Scientist: The target is a tail protein, possibly just one domain of it, and the binder is a nanobody.

Target sequence: MLMTNKIPKDQLIAVAESFAGVSRFADACYRYYYYHDQASRDYLLSSLAVEFAEYLTKIPTKHHQPIINTALIEISYPQKNLSRSTFCAKERACCMGISRRQYYNLHAGEAIDNIIGNITGIAKVVAGKVREQLGINLKLGY

Starting binder: EVQLVESGGGVVQPGGSLRLSCVASRISYSIFAMAWYRQTPGNQRDWLATILSNWFREYADSVKGRFTVSRDNAKNTVYLQMNSLRPEDTALYYCRDYAKDYWGQGTLVTVSS

Backbone model:
């Protein structure tokens, strides 16, 4: 699951921090996705409504934080299928504190899928950069 | 099963331009963090550009100022605008979806007189 668990966590975090000057949000996505970092989770909870506003524009504001929280919870669970969501509609609706019917009426599934997909993609981009930089550092003796 | 499909490749003279497209094959499939790569025979794929949904567009030094990556989420499409093409840009061009770790089959770009 974690493609970076072969390298010490502190080295991975140190290299990721060198990229944080470019994007605090990308750094938080990386740290939450791979290490479930609590400070990064708190940052994502406070920032995702702005960062992913386009996925929430047609959804009433009172549901924005439940959607974001549900997406973050789902990311923390082991994937059962690499090509599919970890949670079904019933599980997501329960996490949001709403009925399954309301979940569909809000189109909450699309919002959750987009948030998860974007965090996952960003985390994997950062992970690729971290591994590339560690390969360079090892060759140069750092 | 989702496939990424590149198009827009072709033959162009040095100094010319091409616009490549990368489309996901399913309507319900959303594109996320996407990148463009290219490959010449006998070599590894070289990274060219990455686009995130809102705020990361990043380019390899070899293409900065000449190539521009963009996206149209309504069409589930990522584009690579290639300007001031040179013979060394001749390659098979691929798109990649980082979230699912999917690759397209590639579209050929040939830059020659």
């Amino acid at each position: 699951m974690l493609m970076t668990n072969k390298i010490p966590k502190d080295q991975l975090i140190a290299v990721a921090e060198s990229f944080a000057g470019v994007s605090r949000f990308a750094d938080a996505c990386y740290r939450y996705y791979y290490y479930h970092d609590q400070a990064s989770r708190d940052y994502l909870l406070s920032s995702l409504a702005v960062e992913f506003a386009e996925y929430l524009t047609k959804i009433p504001t009172k549901h924005h934080q439940p959607i974001i929280n549900t997406a973050l919870i789902e990311i923390s669970y082991p994937q059962k299928n690499l090509s599919r969501s970890t949670f079904c509609a019933k599980e997501r609706a329960c996490c949001m504190g709403i009925s399954r019917r309301q979940y569909y009426n809000l189109h909450a599934g699309e919002a959750i899928d987009n948030i998860i997909g974007n965090i996952t993609g960003i985390a994997k981009v950062v992970a690729g950069k971290v591994r590339e930089q560690l390969g360079i550092n090892l060759k140069l003796g750092y | 099963e989702v496939q990424l499909v590149e198009s827009g490749g072709g033959v162009v003279q040095p100094g010319g331009s091409l616009r490549l497209s990368c489309v996901a094959s399913r309507i319900s499939y959303s594109i996320f963090a996407m990148a463009w790569y290219r490959q010449t025979p006998g070599n590894q794929r070289d990274w060219l550009a990455t686009i995130l949904s809102n705020w990361f567009r990043e380019y390899a030094d070899s293409v900065k100022g000449r190539f521009t990556v963009s996206r149209d989420n309504a069409k589930n499409t990522v584009y690579l605008q290639m300007n001031s093409l040179r013979p060394e840009d001749t390659a098979l061009y691929y798109c990649r979806d980082y979230a699912k770790d999917y690759w397209g089959q590639g579209t050929l770009v040939t830059v020659s007189s």

Where is the binding site?

Colleague: On a mostly helical surface, where the target presents polar N114 and N118, small G117 and G121, hydrophobic V22, I122 and V125, and charged E54, K124 and K129. Numbering is sequential along each chain and follows no antibody scheme. Every structure and effect here comes from computation rather than measurement. Each step is compared with the reference, the best design so far.

Scientist: By your best estimate, do the binder mutations A33N, S53G and Y98L strengthen, weaken or preserve binding?

Colleague: They weaken it, by this estimate. The binder's A33 rests on target G121, S53 hydrogen-bonds to target N118, and Y98 covers target G121 and V125. The variant has no reliable placement, though glycine cannot supply serine's hydroxyl, and asparagine may crowd the helix.

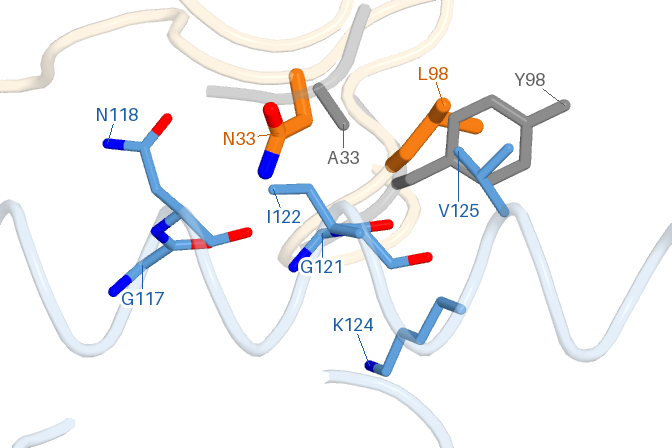
Y98L and A33N overlaid on the reference pose near target G121 and V125, with old side chains gray, new ones orange and target residues blue. Only one of the repeated predictions is pictured each time, with dashes for its possible hydrogen bonds; the text counts only contacts that most of the models share.

Scientist: I'm thinking about S30Y, F32R and T50E. Worth it?

Colleague: Probably not; binding is predicted to fall. In CDR1, S30 hydrogen-bonds to target N114 and F32 lies across target N114, G117 and N118. T50 touches target V125. The new contacts are uncertain, but a charge beside that valine could be costly.

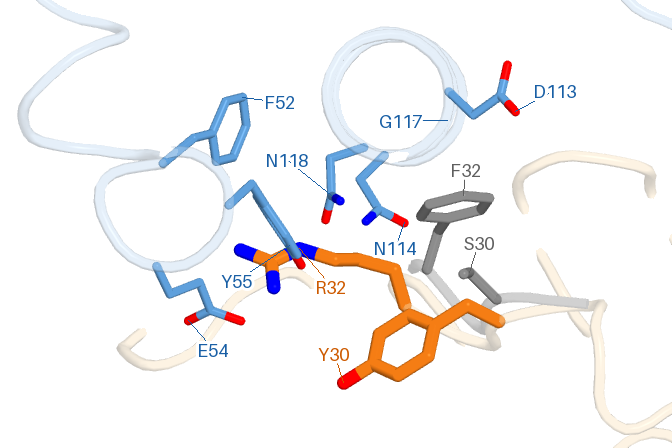
F32R and S30Y overlaid on the reference pose near target Y55, N114 and N118.

Scientist: I'm deciding whether to order L52I with Y98L. Better or worse than the reference?

Colleague: Worse; predicted binding drops, so the starting design stays. L52 sits against target I122, and Y98 against target G121 and V125. Both replacements are hydrophobic, so shape may matter, but without a dependable pose the cause is unclear.

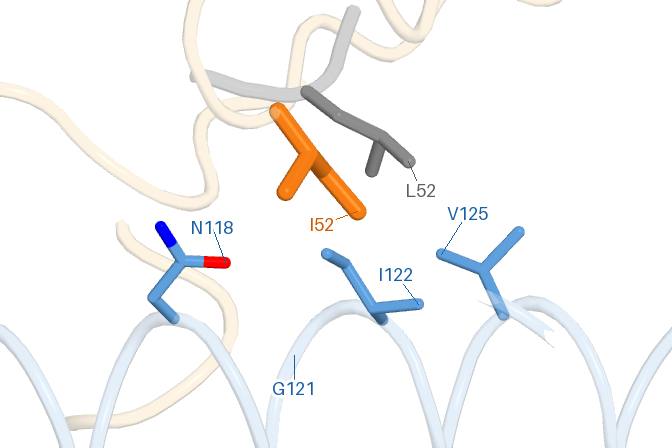
L52I beside target N118, G121, I122 and V125.

Scientist: Should S30R, F32N and Y at position 56, F56Y, be considered a downgrade?

Colleague: No, a predicted upgrade, and all three carry forward. R30 rests against target N114, replacing serine's hydrogen bond. N32 loses phenylalanine's contact with that residue, but still touches target G117 and N118 and hydrogen-bonds to the latter's backbone. Y56 keeps target V22 while losing S23, and the binder's N73 gains packing against target E54. A small polar residue at 32 may suit this polar patch, though no single mutation can take the credit.

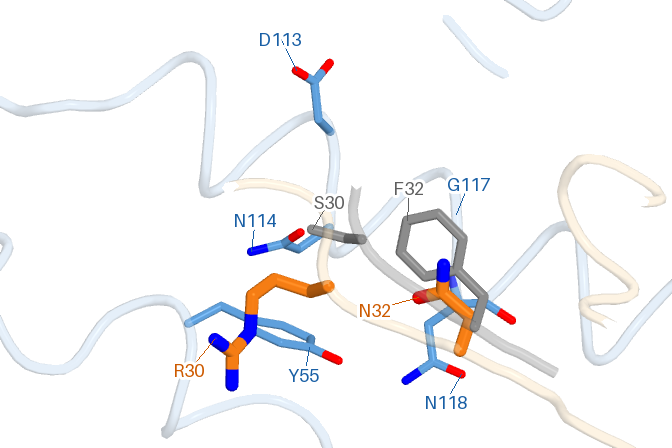
F32N and S30R beside target Y55, N114, G117 and N118.

Scientist: How does E58D with Y98L compare with the new reference in affinity?

Colleague: It is predicted to fall far short. E58 lies against target K129 and forms a salt bridge with it, while Y98 covers target G121 and V125. Aspartate keeps the charge with less reach, and leucine removes the ring. No clear pose emerges to separate their effects.

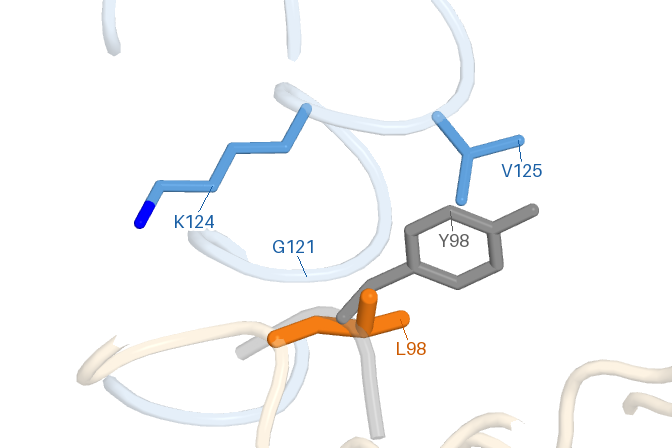
Y98L beside target G121, K124 and V125.

Scientist: What is your estimate for Y56L, E58V and Y98N?

Colleague: They weaken binding greatly, by this estimate. The variant cannot be placed reliably, but it lacks the rings that met target V22 and V125 and the charge that paired with target K129. Any of those losses could contribute.

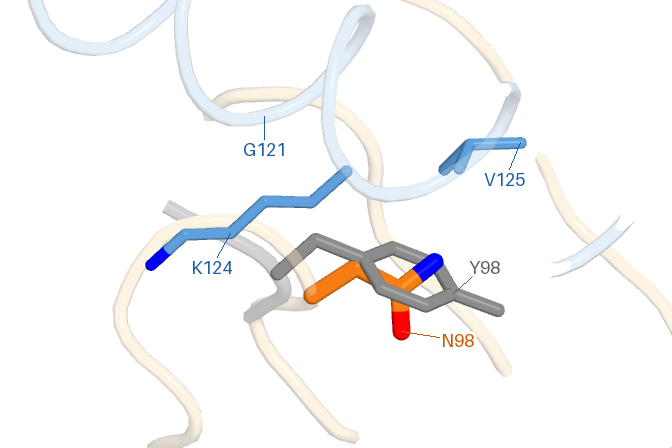
Y98N overlaid on the reference pose near target G121, K124 and V125.

Scientist: Are L52F, A99Q and K100L worth a try?

Colleague: Probably not; a steep fall in binding is predicted. L52 contacts target I122 and V125. In CDR3, A99 touches target G117 and its backbone hydrogen-bonds to target K124, while K100 bonds to the backbone of target L82. The new arrangement is unresolved, but larger residues at 52 and 99 may not fit.

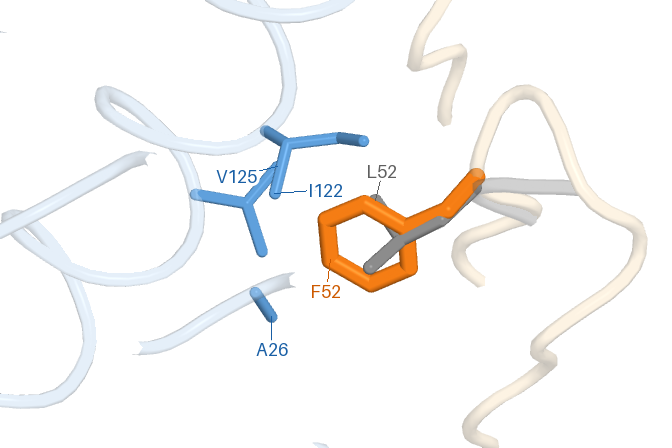
L52F overlaid on the reference pose near target A26, I122 and V125.

Scientist: If I ordered N32Y, A33G and Y98L, would binding be better or worse?

Colleague: Much worse, the prediction says, with no convincing pose. Tyrosine may be too large where N32 meets target G117 and N118. Glycine removes the methyl that rests on target G121, and leucine again replaces the ring over target G121 and V125.

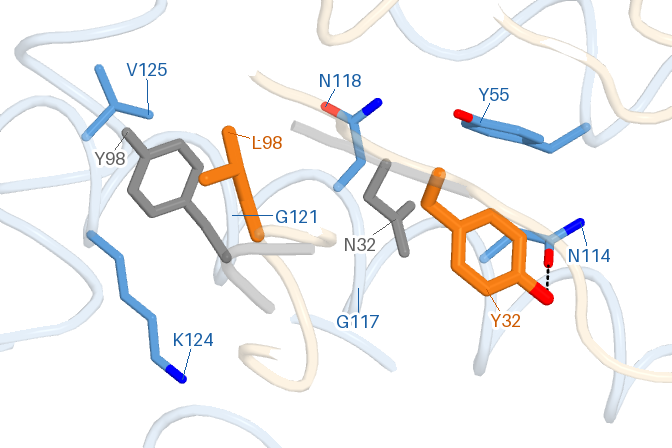
N32Y and Y98L beside target G117, N118, G121 and V125.

Scientist: Would E58A with K100Y count as a downgrade?

Colleague: Yes, a large predicted downgrade. Alanine cannot make E58's salt bridge to target K129, and tyrosine may not reproduce K100's hydrogen bond to the target's L82 backbone. That is inference, since the variant's placement is uncertain.

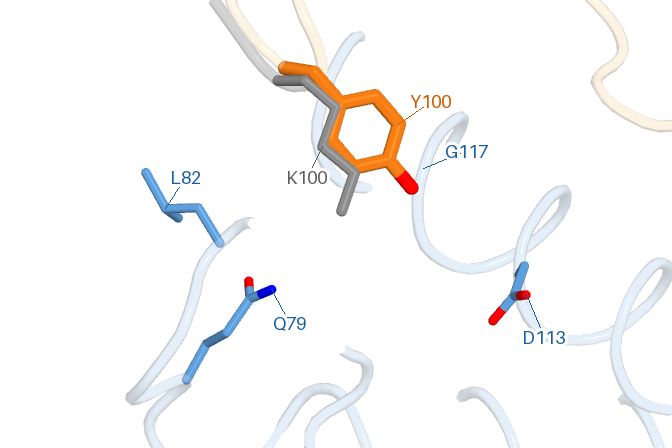
K100Y beside target Q79, L82, D113 and G117.

Scientist: How does the variant with Y56R, E58M and K100S compare in affinity?

Colleague: Its predicted affinity falls far below the reference's, and its contacts are unclear. Arginine brings charge to where Y56 met hydrophobic target V22, methionine cannot form a salt bridge with target K129, and serine may be too short to reach target L82.

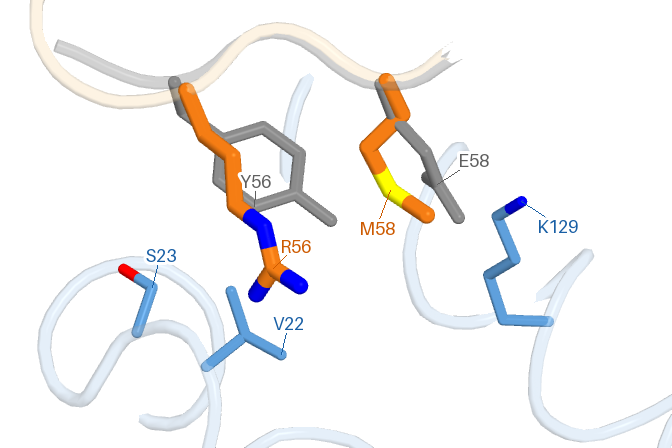
Y56R and E58M overlaid on the reference pose near target V22, S23 and K129.

Scientist: Does L52F with A99N strengthen, weaken or preserve binding?

Colleague: It weakens it sharply, by this estimate. This step again enlarges L52, which faces target I122 and V125, and A99, which faces target G117. Crowding is plausible, though there is no trustworthy pose to show it.

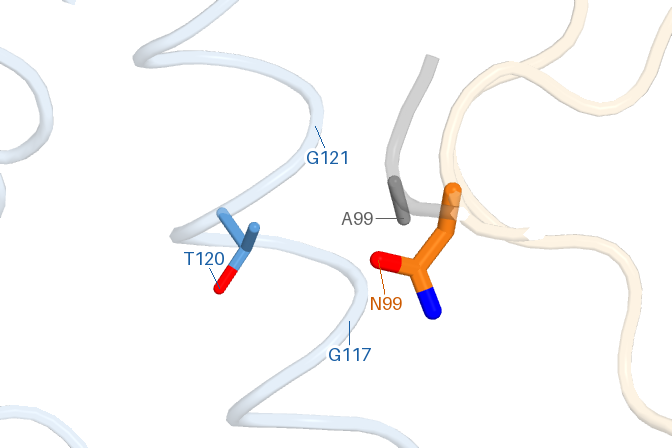
A99N beside target G117, T120 and G121.

Scientist: What about L52R and E58I? Worth it?

Colleague: Probably not; binding is expected to fall a long way. Arginine would put a charge against target I122 and V125, and isoleucine removes the acidic partner of target K129. Both look unfavorable, although the new geometry is unknown.

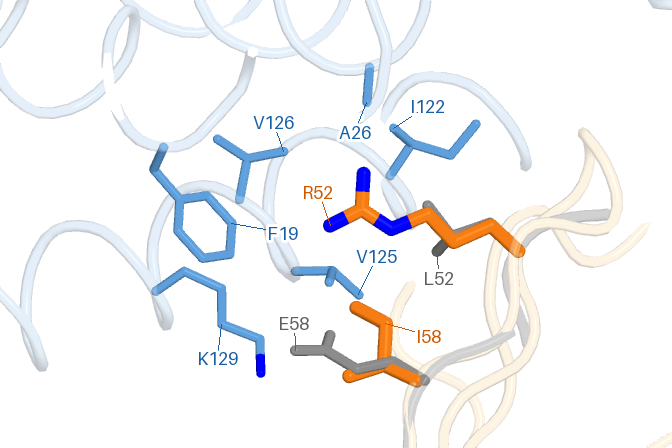
L52R and E58I overlaid on the reference pose near target I122, V125 and K129.

Scientist: Suppose I order R30F with A99T. Better or worse?

Colleague: Far worse; predicted binding drops and no settled pose appears. R30 lies along target N114, where a rigid ring may fit poorly. A99 touches target G117, and since glycine lets a partner approach the helix closely, branched threonine may lack room.

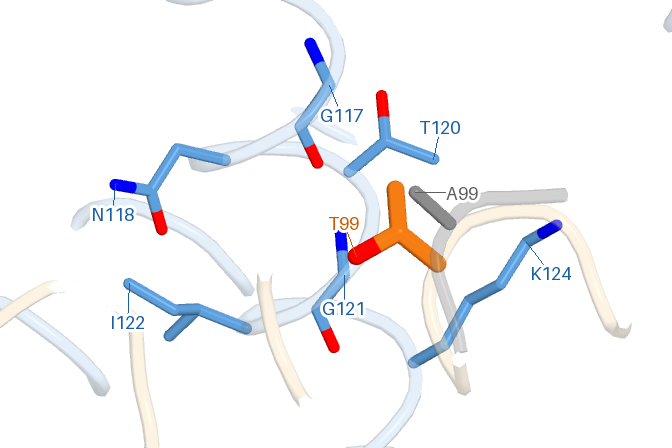
A99T overlaid on the reference pose near target G117, T120, G121 and K124.

Scientist: Should we consider L52I with E58D a downgrade?

Colleague: No, a large predicted upgrade, and it becomes the reference. I52 keeps leucine's contacts with target I122 and V125. D58 keeps the salt bridge to target K129 without glutamate's additional packing.

Those contacts hardly explain the gain, but others change too. The binder's S28 backbone gains a hydrogen bond to target N114, and R30 a salt bridge with target E54. N32 trades its bond to the backbone of target N118 for one to the side chain and leaves target G117, while N73 loses its hydrogen bond to target E54. The binder may be settling a little differently.

Each mutation fared poorly alongside Y98L, which casts suspicion on Y98L, although none of the three is tested alone.

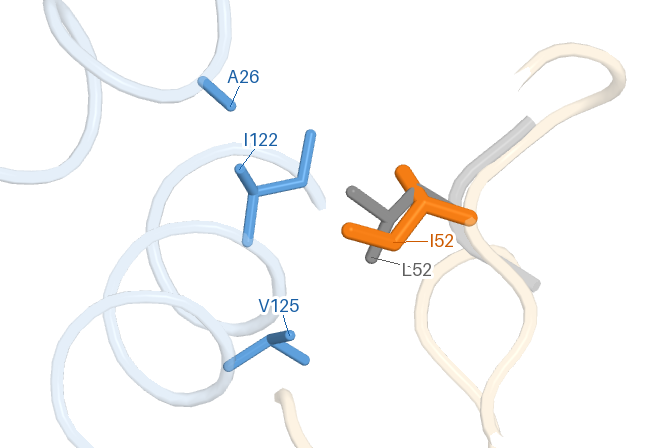
L52I beside target A26, I122 and V125.

Scientist: How do A33P, I52V and Y98R compare with this reference?

Colleague: They fall far short in predicted affinity, with no reliable placement. Proline may distort the binder's backbone opposite target G121, and valine offers less surface to target I122 and V125. Y98 covers target G121, K124 and V125, with a backbone hydrogen bond to that lysine, which arginine might repel.

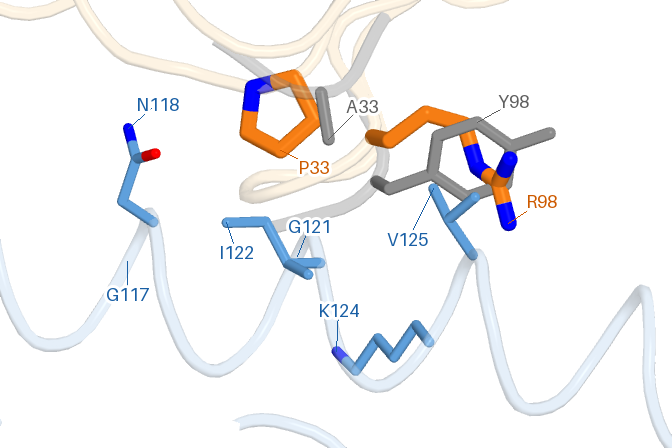
Y98R and A33P beside target G121, K124 and V125.

Scientist: And your best estimate for N54S, R57T and A99G?

Colleague: They weaken binding, by this estimate. Binder positions 54 and 57 make no lasting target contact before or after. A99 rests on target G117, whereas G99 only grazes target G117, T120, G121 and K124, and Y56 loses contact with target V22. The missing methyl may matter, but indirect effects from the other mutations remain possible.

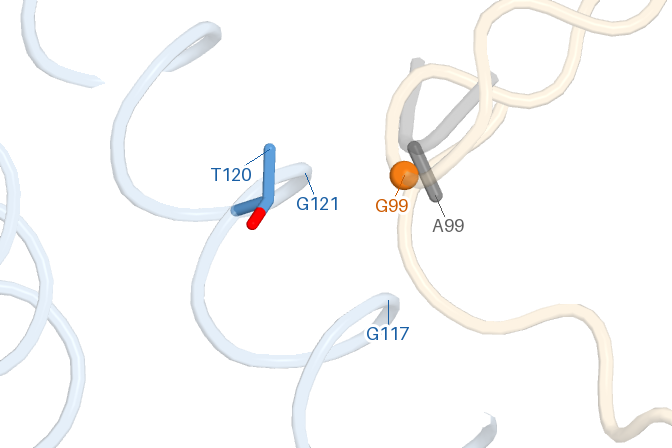
A99G beside target G117, T120 and G121.

Scientist: Which design is best overall?

Colleague: The one carrying S30R, F32N, L52I, F56Y and E58D. It is predicted to bind far better than the start, with a confidently modelled interface.

Final binder: EVQLVESGGGVVQPGGSLRLSCVASRISYRINAMAWYRQTPGNQRDWLATIISNWYRDYADSVKGRFTVSRDNAKNTVYLQMNSLRPEDTALYYCRDYAKDYWGQGTLVTVSS

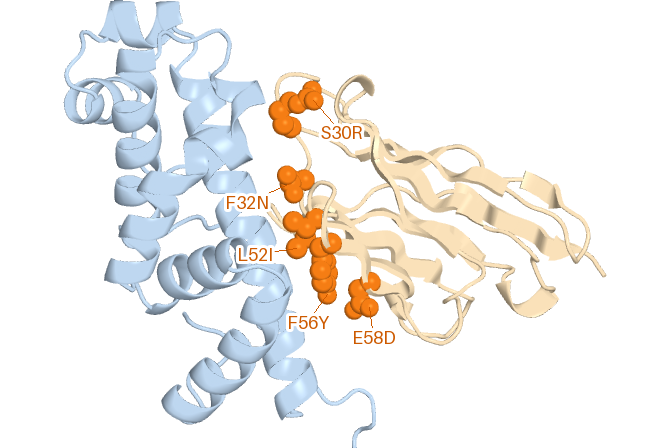
The final complex, with the target pale blue, the binder pale orange and side chains that differ from the start as orange spheres.

Scientist: So what does this target want from a binder?

Colleague: The predictions favor a closely fitted hydrophobic center: I52 against target I122 and V125, T50 against target V125, and aromatic Y98 across target G121, K124 and V125. Small A33 and A99 face target G121 and G117, while aromatic W55 and Y56 cover target S23, F19 and V22.

Around that center they favor polar partners, with the S28 backbone bonding to target N114 and N32 to target N118. Opposite charges pair R30 with target E54, D58 with target K129, and D101 with target K124.

They disfavor variants that replace Y98, A33 or A99, remove the acid at 58, put a ring at 52, or bring charge into the hydrophobic center. Because the mutations all come in groups, these preferences for individual positions remain inferences.